Client: My target is the T6SS immunity protein Tdi1 domain-containing protein from Sinomonas albida, possibly just one domain of it: MKMFGRKRAGIPASLYFLFDGAVPLEDGDGVKVGDAFTHAIGYSALGHVFVVNESSMEFGVYHPFKAASKNYGPFDSVQAFQAAVLEDEGFRVFVLEPDLQAQVVGRLGQLGDGEVFYPVPYPFVGGSGEPQTYDKGKFWTFLQVVDAMQG

My starting design is a 69-residue minibinder: DKEERRIIASVLKDLRSYFKKGLILGIKFERKGDIIYATISVNPSLREKLTKEYKEIFKKYPNVRFKVR

Computed backbone of the complex, before any changes:
Amino acid sequence: MKMFGRKRAGIPASLYFLFDGAVPLEDGDGVKVGDAFTHAIGYSALGHVFVVNESSMEFGVYHPFKAASKNYGPFDSVQAFQAAVLEDEGFRVFVLEPDLQAQVVGRLGQLGDGEVFYPVPYPFVGGSGEPQTYDKGKFWTFLQVVDAMQG
Amino acid sequence: DKEERRIIASVLKDLRSYFKKGLILGIKFERKGDIIYATISVNPSLREKLTKEYKEIFKKYPNVRFKVR
């Protein structure tokens, strides 16, 4: 996992994190992917969930604030998905948002283990998404709360 | 931790009507030892009113400390 990125404050940042092994998705995790995906393989610092169907080896990205996922198709491994999708320049710019992350890191510090950044208010309750509105907290708890608030 | 997730799920269920009314802007949970700290973000102009309205919910959870901000 790379631990450095561009920052206005000069503080290193990781844009995403991969688990050591795939984690089975369970009811109540707040990852609404139905039967399309079965495991989480990681998450972005902004709370996106990287998911896989271990039978089809199809990989996707779950967007909690939209309660929706995008299927990126099959890959031979997590590493192949990482190289093709997570390291793609378009994905990095529009999904991982390194400039936003750098501003938030400058104000809140680096994420601890299992933490993500998220805006308060959330976008679906009218949040502006400006860097100064961000807080941080535990990833799985964040997913549980967002799911509950979206109904 | 499954017990923590269960308690959080129960709190969120009790707050569901307030989510639907748009009265809660976000919730942060942090566990410190045996206590779960729940910070509920609301419109500042409603903070005192909503603190009073949430009191009955807060009583159900002796191991949870609530703060409305």

What does the site look like?

Consultant: The target offers a helix bearing T141, Q144, V145, A148 and M149, a stretch from Y118 to Y122, and the acidic D29 and D135. The binder's first helix lies against the target helix, and its first strand makes a backbone hydrogen bond with Y122. All structures and binding outcomes here are computed, not measured. Each step edits the baseline, meaning the best design so far.

Client: Step 1 is F19L with I27M. Helix residue F19 rests on target A148 and M149, while strand residue I27 grazes Y122 and V145. Does this do anything to binding?

Consultant: Yes, it is predicted to weaken it greatly. M27 settles against target V145, but L19 keeps only M149. Losing A148 may matter, though either edit could be responsible.

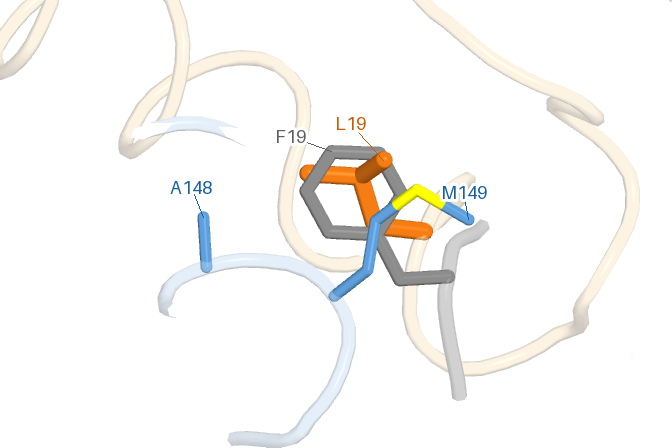
F19L beside target A148 and M149, with the old side chain gray, the new one orange and target residues blue. The close-ups each come from a single predicted structure, whose polar contacts are dashed; a bond that most other predictions lack is treated as absent in the text.

Client: Step 2 is G26L with K28F. G26 skims target V120, Y122 and M149; K28 forms a salt bridge with D135 and hydrogen-bonds to the K136 backbone. Is the interaction likely to be reinforced?

Consultant: No, likely badly undermined. L26 only brushes target V120, F28 only brushes Y118, and binder L25 loses its packing against P121. Phenylalanine cannot replace lysine's polar bonds, and leucine may crowd the strand.

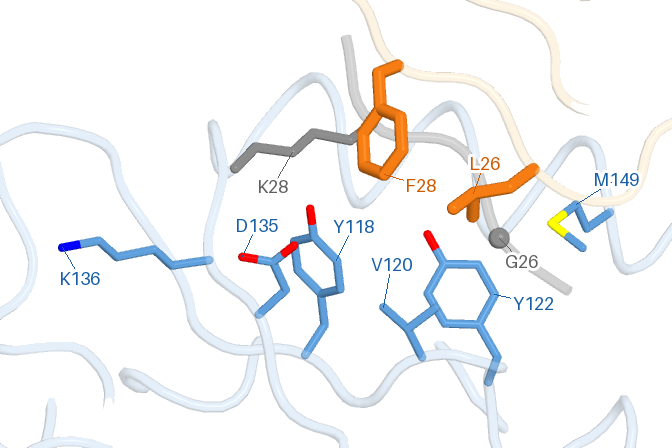
K28F and G26L with target Y118, V120, D135 and K136.

Client: Step 3 is F19S with L25Y. F19 meets target A148 and M149; L25 lies on P121 and pairs with the Y122 backbone. Is binding increased, decreased or unchanged?

Consultant: Increased, by prediction, so both edits enter the baseline. S19 touches target M149 and hydrogen-bonds to its backbone, while Y25 keeps leucine's contacts. The added bond may help, as may an aromatic ring against proline, but their shares cannot be separated.

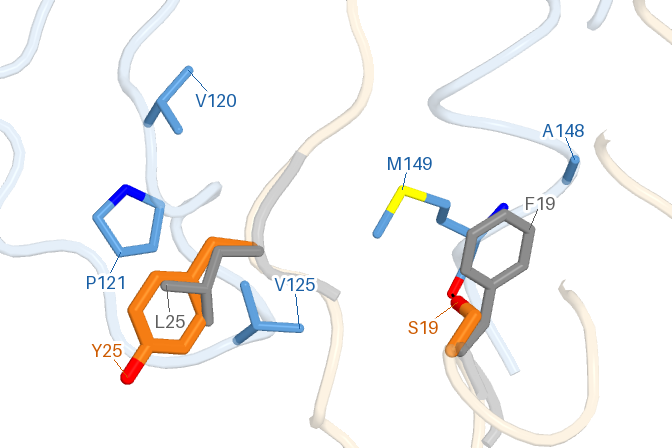
L25Y and F19S with target P121, A148 and M149.

Client: Step 4 is A9I with Y25D. A9 grazes target Q144, and Y25 engages P121 and Y122. What is the net effect?

Consultant: A large predicted loss in binding. D25 keeps those contacts, but I9 has no stable partner, and binder R5 and I8 let go of target Q144. Extra bulk at position 9 may shift the helix.

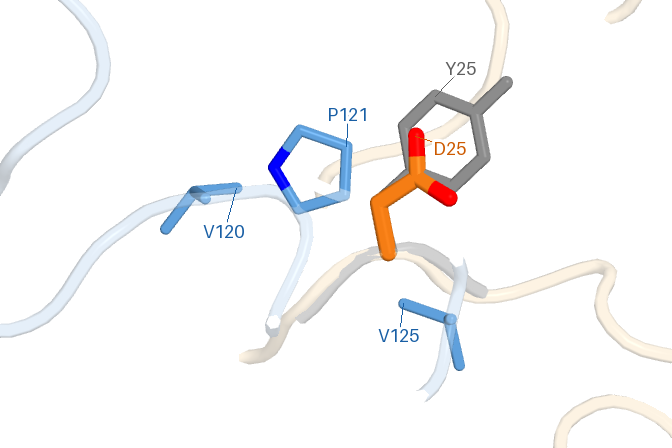
Y25D with target V120, P121 and V125.

Client: Step 5 is A9F with K28S. A9 sits at the edge of target Q144, and K28 holds D135 and K136. Does binding change at all?

Consultant: Yes, it is expected to weaken sharply. F9 still only grazes target Q144, and S28 merely brushes Y118. Serine is short and uncharged, so the missing salt bridge is a plausible cause.

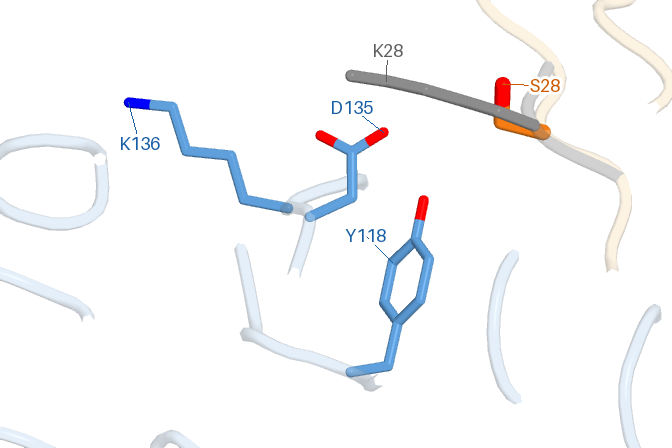
K28S with target Y118, D135 and K136.

Client: Step 6 is S19L, F29Y and R69F. S19 bonds to target M149, F29 rests on T141 and V145, and R69, in the third strand, pairs with D135. Is reinforcement likely?

Consultant: No, predicted binding falls steeply. The binder has no reliable placement, so its new contacts are unknown. Removing a hydrogen-bonding group and a positive charge together may be too costly.

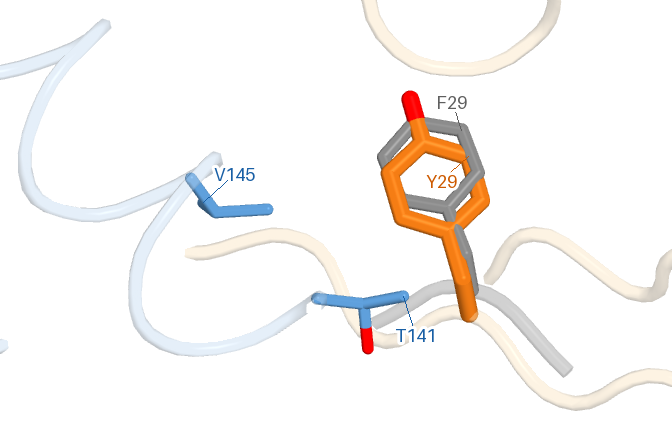
F29Y with target T141 and V145.

Client: Step 7 is I8P with I27L. In the baseline, I8 leans on target Q144 and I27 on M149. How would you classify the effect?

Consultant: Predicted binding is decreased. L27 gains a backbone hydrogen bond to target Y122 and meets V145, and binder K2 pairs with target E26. However, P8 makes no lasting contact and binder L12 loses V145. Proline probably disturbs the helix enough to outweigh the gains.

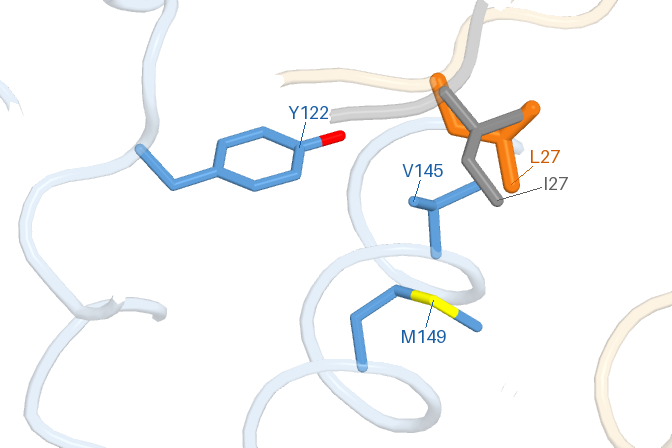
I27L with target Y122, V145 and M149.

Client: Step 8 is R5E with R69E. R5 has a salt bridge to target D29 and a backbone hydrogen bond to Q144; R69 pairs with D135. What is the net result?

Consultant: A net loss in computed binding. E5 keeps the backbone bond, but both salt bridges disappear. Glutamates are presumably poor neighbours for the target's aspartates.

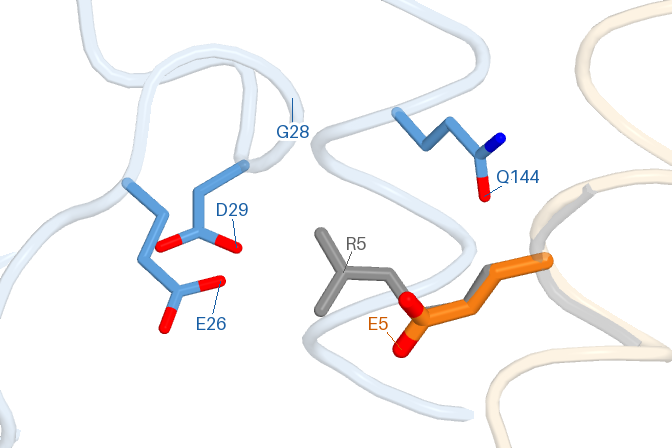
R5E with target E26, G28, D29 and Q144.

Client: Step 9 is I8H with G26L. I8 contacts target Q144, and G26 lightly meets V120, Y122 and M149. Does this affect binding?

Consultant: Yes, modelled binding is much weaker, with no dependable docking arrangement. G26L now appears in two poor variants, suggesting limited room there, though it is never tested alone.

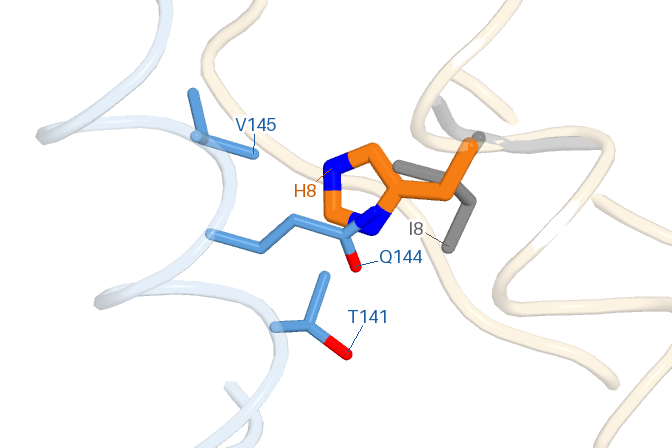
I8H, laid onto the baseline's pose, with target T141, Q144 and V145.

Client: Step 10 is S19G, Y25V and G26K. S19 bonds to target M149, Y25 engages P121 and Y122, and G26 skims V120, Y122 and M149. Is the interaction likely to strengthen?

Consultant: No, it is predicted to suffer heavily. K26 reaches target V120 and D135, and binder R16 pairs with D147. Yet G19 and V25 make only glancing contact, the Y122 backbone bond goes, K28 loses K136, and R69 loses D135. The new lysine may displace established partners, so an added salt bridge need not be a gain.

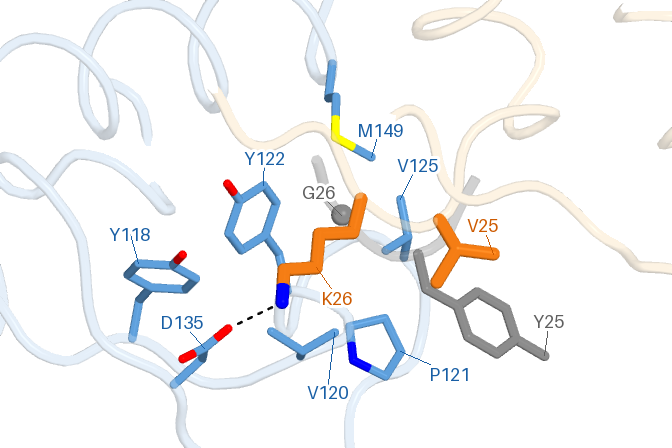
Y25V and G26K with target V120, P121, Y122 and D135.

Client: Step 11 is R5L, Y25E and K28R. R5 holds target D29 and Q144, Y25 holds P121 and Y122, and K28 holds D135 and K136. Increased, decreased or unchanged?

Consultant: Greatly decreased in the prediction, and no trustworthy pose emerges. Losing both the charge at 5 and the ring at 25 could explain it, so arginine at 28 cannot be judged.

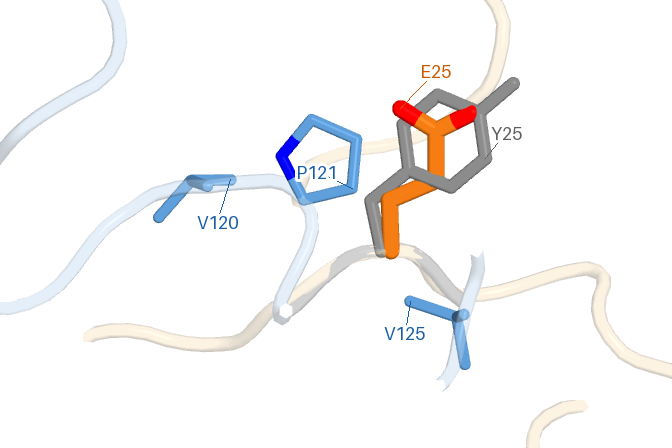
Y25E with target V120, P121 and V125.

Client: Step 12 is R5M with A9S. R5 bonds to target D29 and Q144, and A9 grazes Q144. Where does binding end up?

Consultant: At a predicted net loss. M5 and S9 only skim target Q144, and binder I8 slips off it. Methionine has length but no charge for D29, which probably loosens this end of the helix.

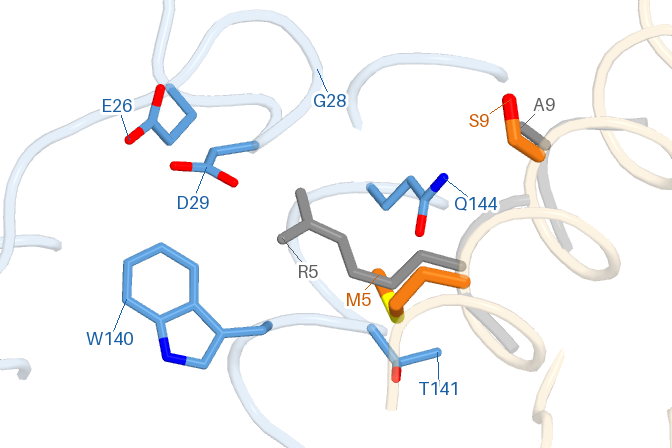
R5M and A9S with target D29, W140, T141 and Q144.

Client: Step 13 is S19W with Y25L. S19 bonds to the target M149 backbone, and Y25 meets P121 and Y122. Does that do anything?

Consultant: Yes, it weakens predicted binding. W19 covers target A148 and M149 without the hydrogen bond, and L25 keeps tyrosine's contacts. This resembles the starting arrangement, again suggesting a preference for a polar residue at 19, tyrosine at 25, or both.

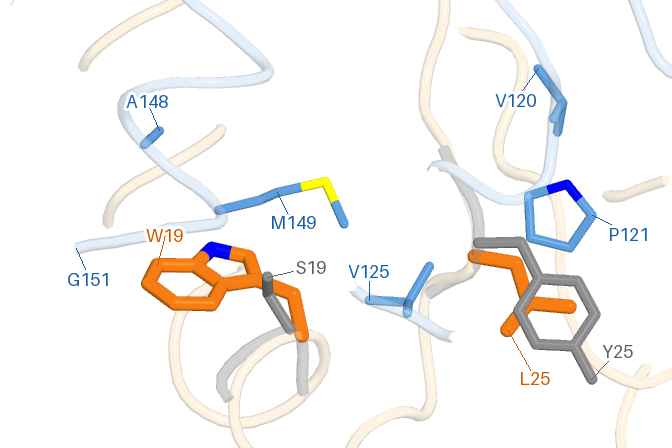
Y25L and S19W with target P121, A148 and M149.

Client: Step 14 is A9L with I24E. A9 brushes target Q144, and loop residue I24 rests on M149. Is a firmer interaction likely?

Consultant: No, a far weaker one is predicted, with the binder's placement uncertain. Glutamate probably suits the nonpolar methionine poorly, and leucine may crowd the helix.

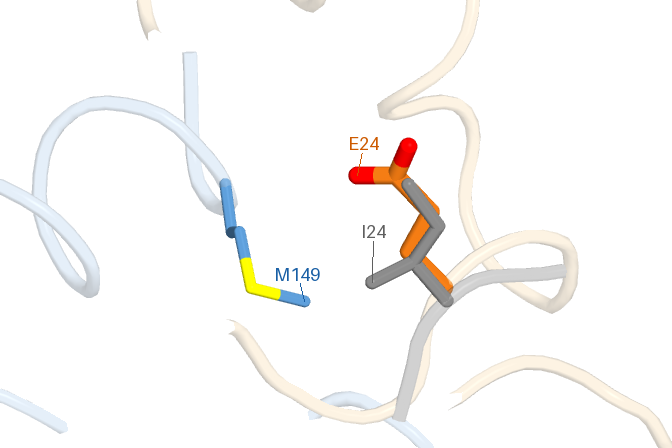
I24E with target M149.

Client: Step 15 is S19Q with Y54F. S19 touches and bonds to target M149; Y54, in the second helix, has no stable target contact. How do you classify this?

Consultant: Essentially unchanged in the prediction, so neither edit is kept. Q19 reproduces both of serine's interactions, suggesting that donating a hydrogen bond matters more here than being small.

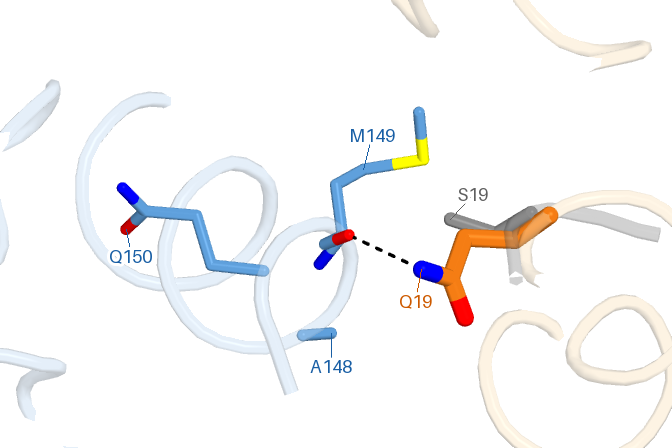
S19Q with target A148, M149 and Q150.

Client: Step 16 is R5K with A9I. R5 bonds to target D29 and Q144, and A9 just reaches Q144. What is the net effect?

Consultant: A loss in modelled binding. K5 keeps the salt bridge and touches target Q144, but without the backbone bond. I9 only grazes Q144, while binder I8 and L12 lose it. As in step 4, isoleucine may unseat the helix.

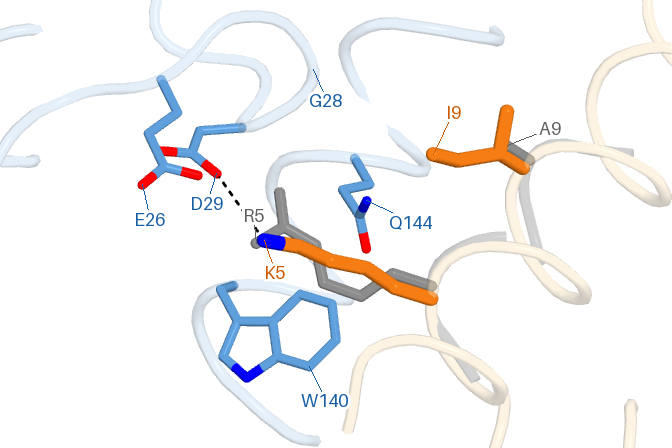
R5K and A9I with target D29, W140 and Q144.

Client: Step 17 is R5K with G26A. R5 holds target D29 and Q144; G26 skims V120, Y122 and M149. Does binding respond?

Consultant: Yes, it is predicted to strengthen, and both edits join the baseline. K5 keeps both bonds and touches target G28, while A26 nestles against V120 and Y122. Binder I8 gains T141, though S19 loses its packing on M149. A methyl group may fill a space too tight for leucine or lysine, but neither edit is isolated.

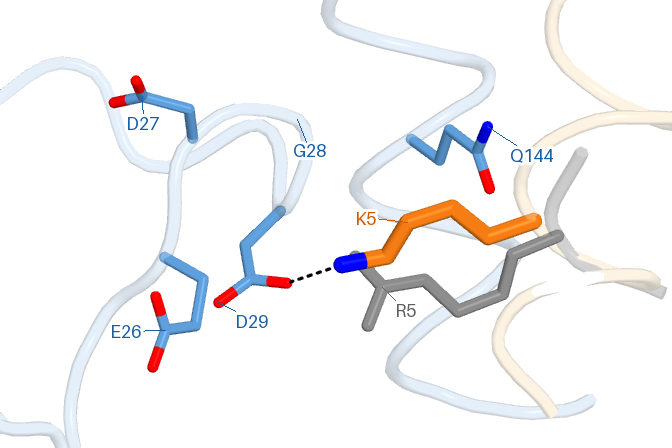
R5K with target E26, D27, G28, D29 and Q144.

Client: Step 18 is I8W with R69Y. I8 sits against target T141 and Q144, and R69 pairs with D135. Is the interaction likely to be reinforced?

Consultant: No, likely severely undermined, and the prediction offers no credible pose. Tryptophan may be too large between the helices, and tyrosine cannot supply arginine's charge.

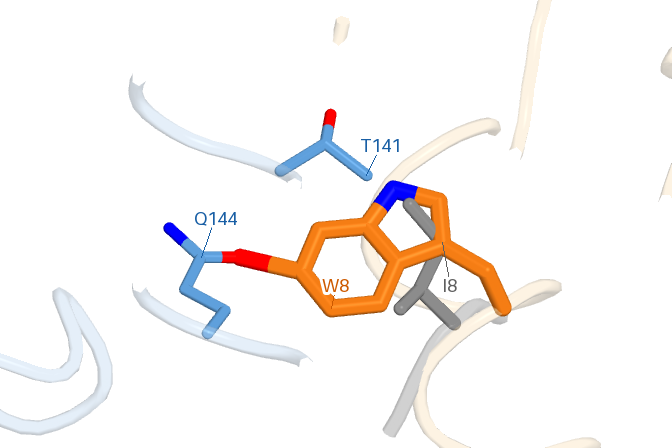
I8W with target T141 and Q144.

Client: Step 19 is K52R and Y54F in the second helix, with Y61H in a loop. None of the old residues steadily touches the target. Increased, decreased or unchanged?

Consultant: Predicted binding is increased, and all three are kept. The new residues make no stable target contact either, although binder S19 regains its packing on M149. The contacts don't explain how these edits help; an effect through the binder's fold is possible.

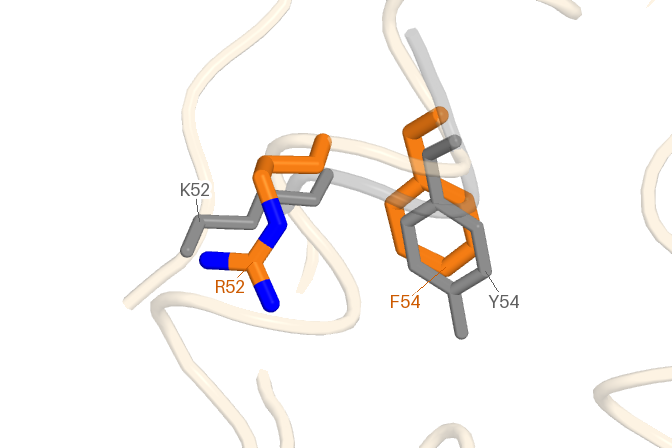
K52R and Y54F, with no target residue close enough to draw.

Client: Which design is best overall?

Consultant: The one from step 19, carrying R5K, F19S, L25Y, G26A, K52R, Y54F and Y61H: DKEEKRIIASVLKDLRSYSKKGLIYAIKFERKGDIIYATISVNPSLREKLTREFKEIFKKHPNVRFKVR

It is predicted to bind far better than the start, with a confidently modelled interface.

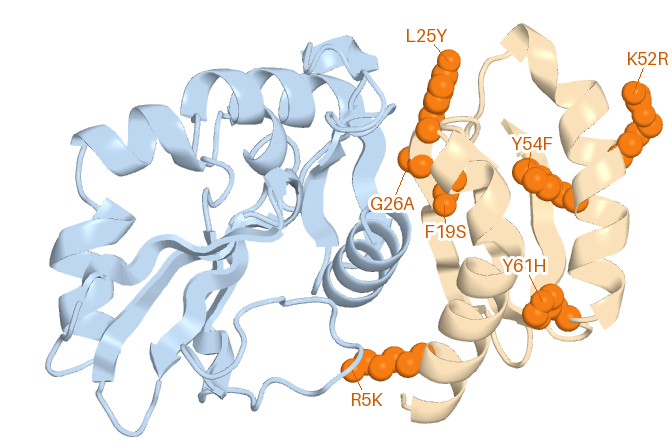
The final complex, with the target pale blue, the binder pale orange and side chains that differ from the start as orange spheres.

Client: What does this target want from a binder?

Consultant: The predictions favor positive charges facing its aspartates: lysine or arginine at binder position 5 for target D29, and K28 and R69 for D135. Along the target helix they favor nonpolar packing, with binder I8 on T141 and Q144, L12 on Q144, V145 and A148, I27 and F29 on V145, and I24 on M149. Serine or glutamine suits position 19 beside target M149, although the final design shows only packing there, with binder R16 bonding to the target G151 backbone nearby.

On the binder's first strand, they favor tyrosine at 25, lying on target P121 and pairing with the Y122 backbone, and a small alanine at 26 against V120 and Y122. Alanine also looks safest at position 9, where every replacement accompanies a predicted loss.

They disfavor removing those positive charges, proline or bulky rings at 8, long side chains at 26, and acidic residues at 24 or 25. Because the edits always come in groups, each preference remains an inference.